A nanobody against the archaeal protein Gar1

Gar1 is a subunit of the H/ACA RNA-protein complex, and the target in this study came from Candidatus Marsarchaeota.

Target sequence: MKKLGKVLHVSPVTKRLILRCSEQLLPKGYVVDATGFVVGKIDDVFGPVTRPYCAVKLARGIDPEKYVGSQLFVVDVAEKSKNLRKAY

Starting nanobody: QVQLQESGGGLVQAGDSLRLSCAASGRISSDDAMGWFRQAPGKEREFVAASQWITVYADSVKGRFTISRNNAKNTVYLQMNSLKPEDTAVYYCVAKVRVPGSSRYYDTYEDYWGQGTQVTVSS

Folding the sequences together gives this model.
């Protein structure tokens, strides 16, 4: 997993996590915390082209305030093997 | 409240395979996340793999390691193929467990760690 950035704050309007990132295009894949837990996806990149911000849309039920100040990471689209593992 | 017990570590040669297991007991459901971290001597603990609704791998192990899970036994496995000396570490099982009833708007999560199992890959 690749470092994305530390969460600066929560948007009061959209409830997205706001952090600085190096990507100027919408990255593919999922956003995870330091334990590898999937927390959401980047759904917007905005601000100055030389120093953009990323907005992270959280999965349902995750408290956005718990992640303020936390380091987040990006992973590529992972194998969707959860259903296949249930066949064991 | 959740207990994790790793097994399957050992000494192998480069290029060999090894399968780790981690059995969870206590209050854990099939929807809770389970995964693996590792720590080599003198290095920080690093993420290896996790399983929840999707599977996530560290770049250094992608294509060589496979995480799988038996939900009926609350057991997660790490199949480690094409092992390298750089994979030498203590491997820790980790679970992120949802704690119900803490808020009507949000879930609370707790992290649990196993004691670790040693994997040593000789060149």
């Amino acid at each position: 997993m690749k470092k994305l950035g530390k969460v600066l704050h929560v948007s009061p309007v959209t409830k997205r996590l706001i952090l600085r990132c190096s990507e100027q295009l919408l990255p593919k894949g999922y956003v995870v915390d330091a334990t590898g837990f999937v927390v959401g996806k980047i759904d917007d990149v905005f601000g100055p082209v030389t120093r953009p911000y990323c907005a992270v849309k959280l999965a349902r039920g995750i408290d956005p305030e718990k992640y303020v100040g936390s380091q987040l990471f990006v992973v590529d689209v992972a194998e969707k093997s959860k259903n296949l593992r249930k066949a064991y | 409240q959740v207990q994790l017990q790793e097994s399957g570590g050992g000494l192998v040669q480069a290029g060999d395979s090894l399968r780790l297991s981690c059995a969870a007991s206590g209050r854990i459901s099939s929807d809770d996340a389970m995964g693996w971290f590792r720590q080599a001597p003198g290095k920080e603990r690093e993420f290896v793999a996790a399983s929840q609704w999707i599977t996530v791998y560290a770049d250094s192990v992608k294509g060589r390691f496979t995480i799988s899970r038996n939900n009926a036994k609350n057991t997660v496995y790490l199949q480690m193929n094409s092992l390298k000396p750089e994979d030498t570490a203590v491997y820790y099982c980790v679970a992120k467990v949802r704690v119900p009833g803490s808020s009507r708007y949000y879930d609370t999560y707790e992290d649990y760690w196993g004691q670790g199992t040693q994997v040593t890959v000789s060149s």

The site lay mostly on loops, centred on Gar1 Asp33 to Val38 and flanked by the stretches around Ile62 and Glu79. The nanobody met it with CDR2, CDR3 and two framework phenylalanines. Residues are numbered sequentially along each chain, not by an antibody scheme. All structures and changes in binding came from computation, and none was measured. Each mutant was made from the best design so far, called the parent sequence.

The first mutant changed nanobody valine 56 to isoleucine and aspartate 111 to arginine. The valine had rested on Gar1 Val75, and the aspartate had grazed Thr35. The result was a predicted loss of affinity. No binding arrangement could be modelled reliably, so the cause remained open.

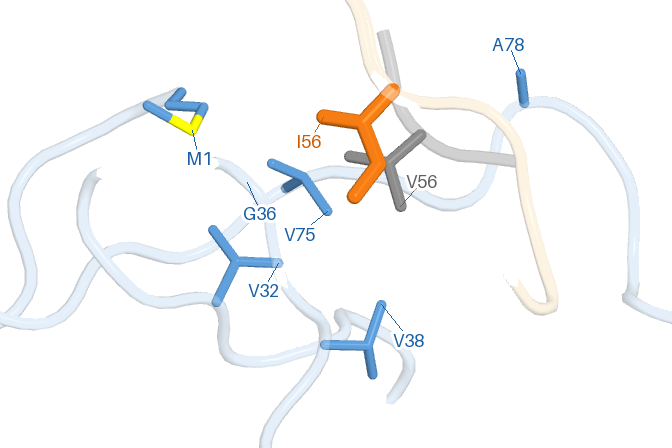
Valine 56 to isoleucine near Gar1 Met1, Val32 and Val75, with the old side chain gray, the new one orange and target residues blue. Dashes in these pictures mark polar contacts in a single prediction; some don't hold up in repeat predictions, and the text doesn't count them.

Threonine 55 to lysine was paired with tyrosine 105 to histidine. Thr55 had shared a backbone hydrogen bond with Gar1 Glu79, while Tyr105 had brushed Gly61. The pair gave a large predicted gain and became the parent sequence. Neither new side chain made much contact, but the nanobody shifted: its Ser30 and Asp31 now hydrogen-bonded to Gar1 Asn83, and its Gln52 to the backbone of Gar1 Val38. These bonds may explain the gain, which could not be assigned to either mutation alone.

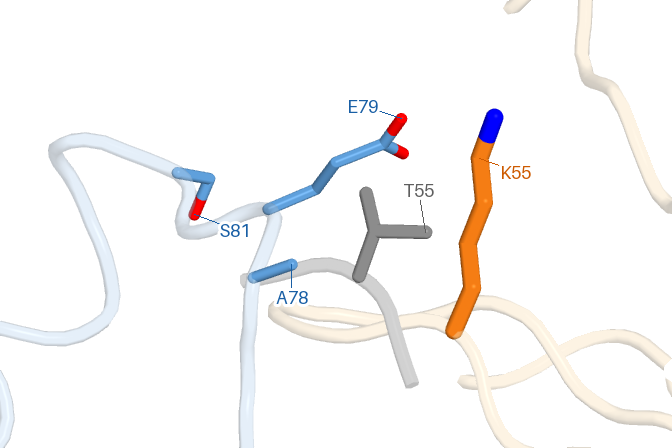
Threonine 55 to lysine near Gar1 Ala78, Glu79 and Ser81.

Alanine 50, which lay against Gar1 Gly36, was mutated to valine. This was predicted to destabilize the complex. Valine kept the contact, but neighbouring CDR2 residues lost packing on Gar1 Val38 and Val75 and a backbone bond to Met1. The branched side chain probably needed more room than this close approach allowed.

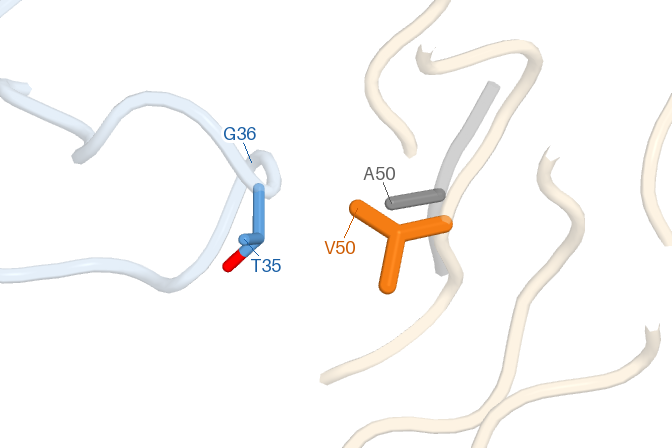
Alanine 50 to valine beside Gar1 Thr35 and Gly36.

Glutamine 52 to tryptophan replaced a residue that touched Gar1 Phe37 and Val38 and hydrogen-bonded to the latter's backbone. Affinity was expected to fall sharply. No dependable model emerged, but the bulky indole plausibly could not fit while preserving that bond.

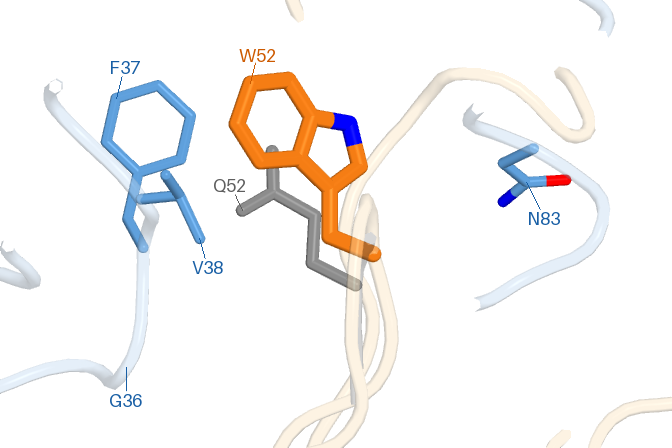
Glutamine 52 to tryptophan near Gar1 Gly36, Phe37 and Val38.

In CDR3, aspartate 107 to asparagine was combined with tyrosine 109 to arginine. Asp107 had met Gar1 Gly61 through packing and a backbone hydrogen bond, and Tyr109 had leaned on Gar1 Phe37. The combination was predicted to be strongly deleterious. The bond survived and arginine still reached the target's ring, but packing on Gar1 Gly61 and Val75 disappeared. Losing an aromatic partner or adding net positive charge may also have mattered.

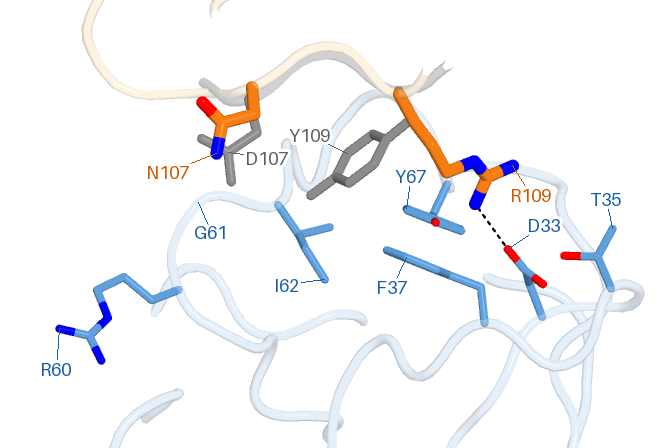
Aspartate 107 to asparagine and tyrosine 109 to arginine near Gar1 Phe37, Gly61 and Ile62.

Tyrosine 106, spread across Gar1 Ile62, Asp63 and Pro64, was changed to isoleucine. A large predicted loss followed, and the nanobody could not be placed with confidence. Aromatic rings stack well on proline, and a branched aliphatic group may have matched this surface poorly.

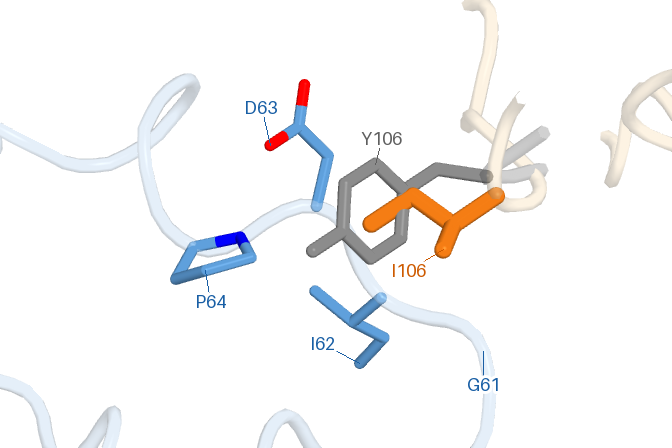
Tyrosine 106 to isoleucine beside Gar1 Ile62, Asp63 and Pro64.

Valine 56 to isoleucine was next joined with tyrosine 106 to phenylalanine. Val56 had sat among Gar1 Met1, Val32 and Val75, and Tyr106 along Ile62 to Pro64. The mutant was predicted to destabilize the complex greatly. Phenylalanine retained the tyrosine's contacts, whereas isoleucine kept only Val75 and several nearby CDR2 contacts vanished. This suggested crowding at position 56, although a role for the missing hydroxyl could not be excluded.

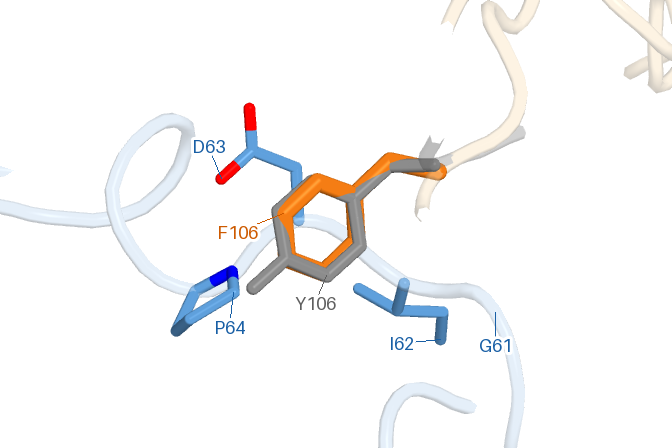
Tyrosine 106 to phenylalanine beside Gar1 Ile62, Asp63 and Pro64.

Another mutant carried serine 30 to isoleucine and tyrosine 57 to asparagine. Ser30 had hydrogen-bonded to Gar1 Asn83, and the Tyr57 backbone to that of Gar1 Met1. The mutations were expected to reduce affinity markedly. Isoleucine lacks serine's hydroxyl, but without a reliable structure this was only one possible cause.

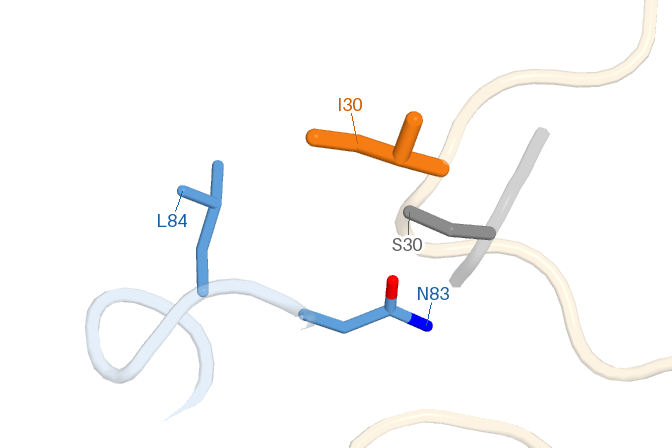
Serine 30 to isoleucine near Gar1 Asn83 and Leu84.

Glutamine 52 to histidine again altered the residue facing Gar1 Phe37 and Val38. It was predicted to be beneficial and entered the parent sequence. Histidine preserved both packing contacts and the hydrogen bond to the target backbone. The contacts alone did not explain the gain, though a compact, rigid ring may hold a donor in place better than a flexible amide side chain.

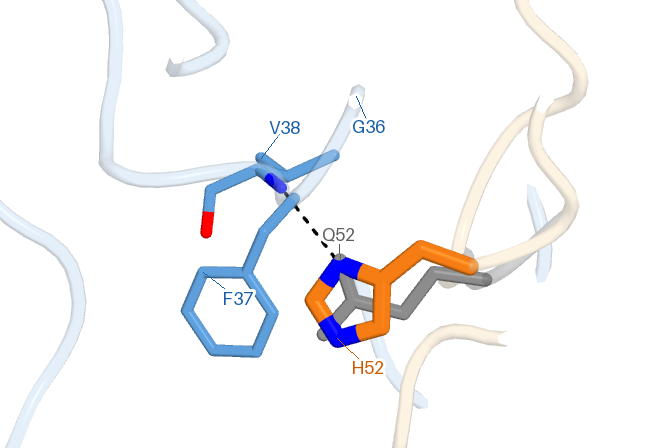
Glutamine 52 to histidine beside Gar1 Gly36, Phe37 and Val38.

Alanine 50 to arginine and aspartate 107 to valine changed residues lying against Gar1 Gly36 and Gly61, respectively. The predicted loss was large. Arginine added hydrogen bonds to Gar1 Thr35, and valine kept the backbone bond to Gly61, but nanobody His52 and Tyr57 lost their bonds to the target. Bulk at position 50 may again have displaced CDR2, although its effect was not isolated.

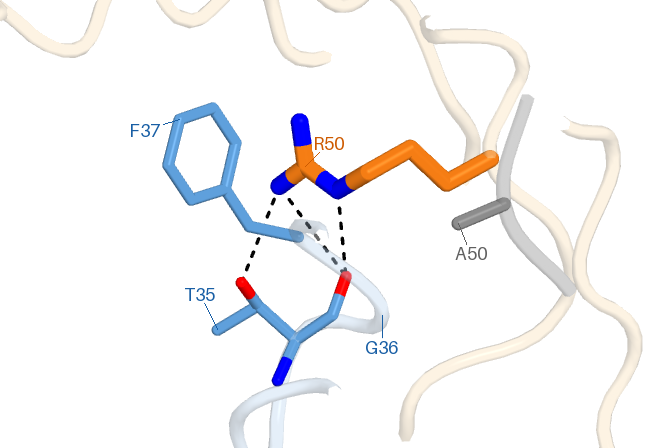
Alanine 50 to arginine near Gar1 Thr35, Gly36 and Phe37.

Alanine 33 to methionine accompanied tyrosine 106 to threonine. The alanine had touched Gar1 Phe37, and the tyrosine Ile62 to Pro64. Together they were predicted to be neutral, and the parent sequence was retained. Threonine made no lasting contact, while methionine reached both Gar1 Thr35 and Phe37. Added packing may have offset the missing ring.

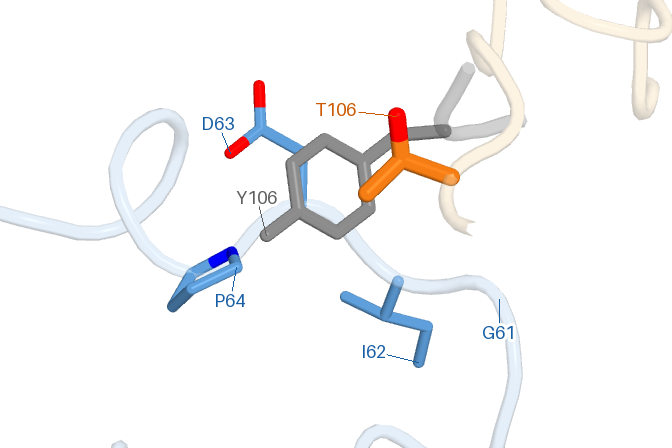
Tyrosine 106 to threonine near Gar1 Ile62, Asp63 and Pro64.

Histidine 52, packed against Gar1 Phe37 and bonded to the Val38 backbone, was mutated to isoleucine. This was predicted to be highly deleterious. The binding geometry was left uncertain, but an isoleucine side chain cannot supply that hydrogen bond, a likely reason for the loss.

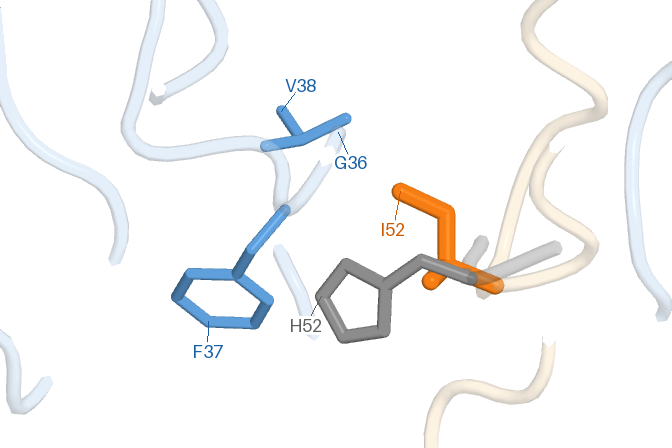
Histidine 52 to isoleucine beside Gar1 Gly36, Phe37 and Val38.

Tyrosine 106 to arginine and tyrosine 109 to proline replaced the rings lying on Gar1 Ile62 to Pro64 and on Phe37. Predicted affinity hardly moved, and neither mutation was kept. Arginine formed a salt bridge with Gar1 Asp63, proline nestled against Phe37, Ile62 and Tyr67, and nanobody Arg98 joined the interface. These contacts apparently balanced those given up, including the backbone bond to Gar1 Met1.

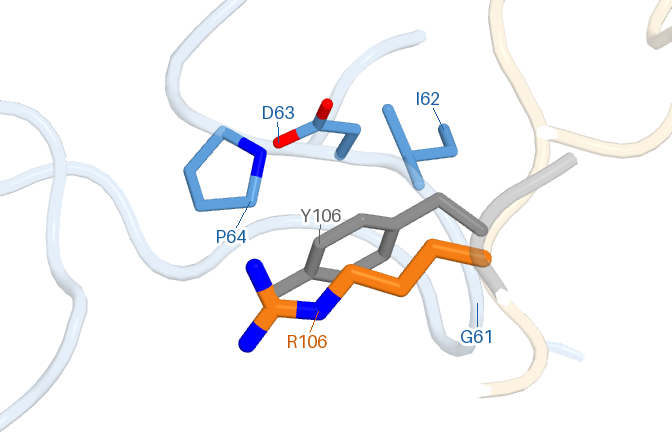
Tyrosine 106 to arginine beside Gar1 Ile62, Asp63 and Pro64.

Aspartate 111, which by now had no persistent contact with the target, was changed to arginine on its own. The mutation was predicted to be neutral and was not adopted. Arginine settled on Gar1 Thr35, while nanobody Lys96 left that residue and hydrogen-bonded to Gar1 Tyr67, seemingly an even exchange.

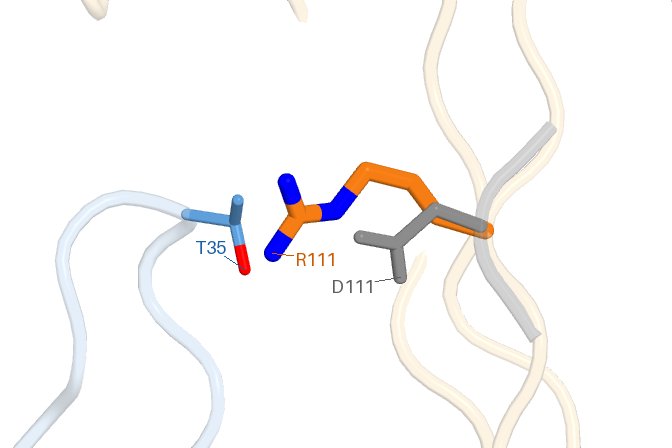
Aspartate 111 to arginine near Gar1 Thr35.

Histidine 52 to phenylalanine exchanged the ring that contacted Gar1 Phe37 and Val38. Severe destabilization of the complex was predicted, and no trustworthy arrangement was found. Since phenylalanine has no side-chain donor, the result suggested that aromatic character alone was insufficient here.

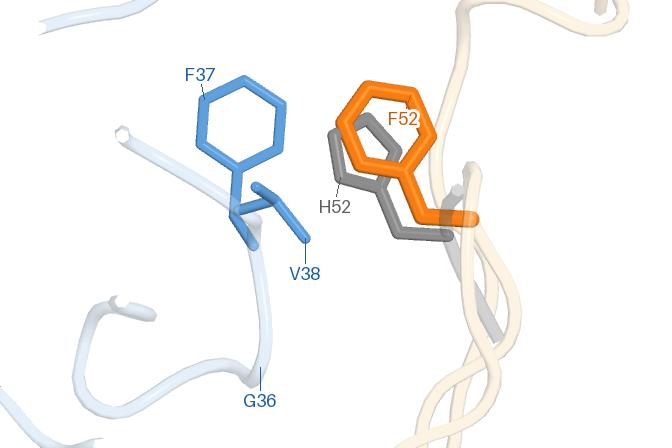
Histidine 52 to phenylalanine beside Gar1 Gly36, Phe37 and Val38.

Alanine 33 to serine was combined with lysine 55 to leucine. Ala33 had rested on Gar1 Phe37, and Lys55 had only skimmed Val75. The pair was expected to enhance affinity and was carried forward. Serine touched the target lightly, while leucine packed against Gar1 Glu79 and restored the backbone bond to it. Nanobody Ile54 also gained contacts with Gar1 Tyr30, Ala78 and Lys80. Closer seating of CDR2 was the likely reason, though the two mutations were not tested separately.

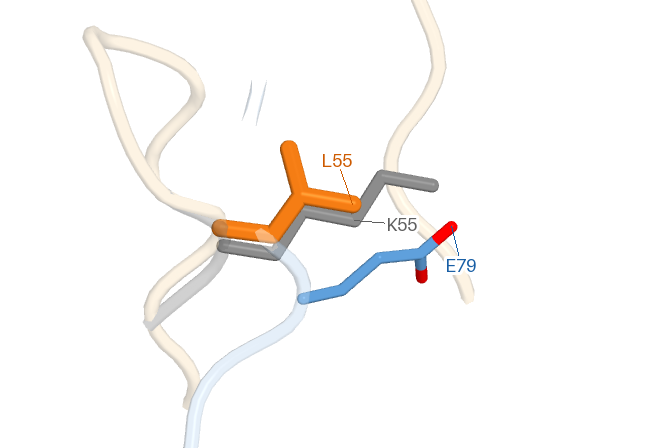
Lysine 55 to leucine beside Gar1 Glu79.

This mutant was the best overall, with a large predicted gain over the start and a confidently modelled interface. Its net mutations were alanine 33 to serine, glutamine 52 to histidine, threonine 55 to leucine and tyrosine 105 to histidine.

Final nanobody: QVQLQESGGGLVQAGDSLRLSCAASGRISSDDSMGWFRQAPGKEREFVAASHWILVYADSVKGRFTISRNNAKNTVYLQMNSLKPEDTAVYYCVAKVRVPGSSRHYDTYEDYWGQGTQVTVSS

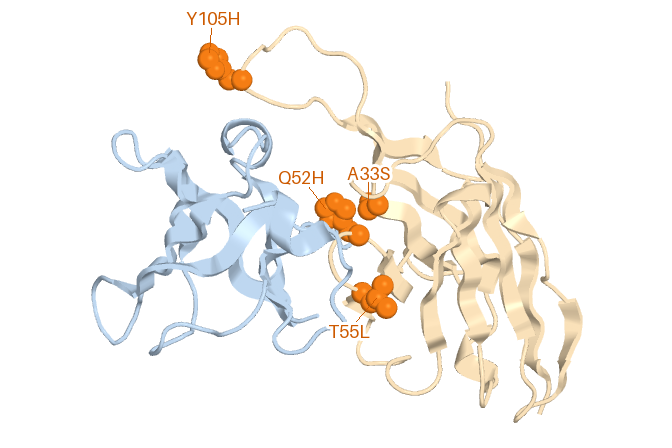
The final complex, with Gar1 pale blue, the nanobody pale orange and side chains that differ from the start as orange spheres.

The predictions favored a binder whose CDR2 lay close against Gar1 Gly36 to Val38. That meant a small residue at nanobody position 50, a compact hydrogen-bond donor at 52, preferably histidine, and a hydrophobic run of Trp53, Ile54, Leu55 and Val56, held by backbone bonds to Gar1 Glu79 and Ser81. Around this core, nanobody Ser30 bonded to Gar1 Asn83, Lys96 paired with Gar1 Asp33, and Tyr106 and Tyr109 covered Gar1 Pro64 and Phe37. Those tyrosines were replaced without predicted cost only when new contacts accompanied the change. The predictions disfavored added bulk at 50 and nonpolar or oversized residues at 52. Less certainly, because the evidence came from double mutants, they also argued against isoleucine at 30 or 56 and against replacing Tyr57 or Asp107.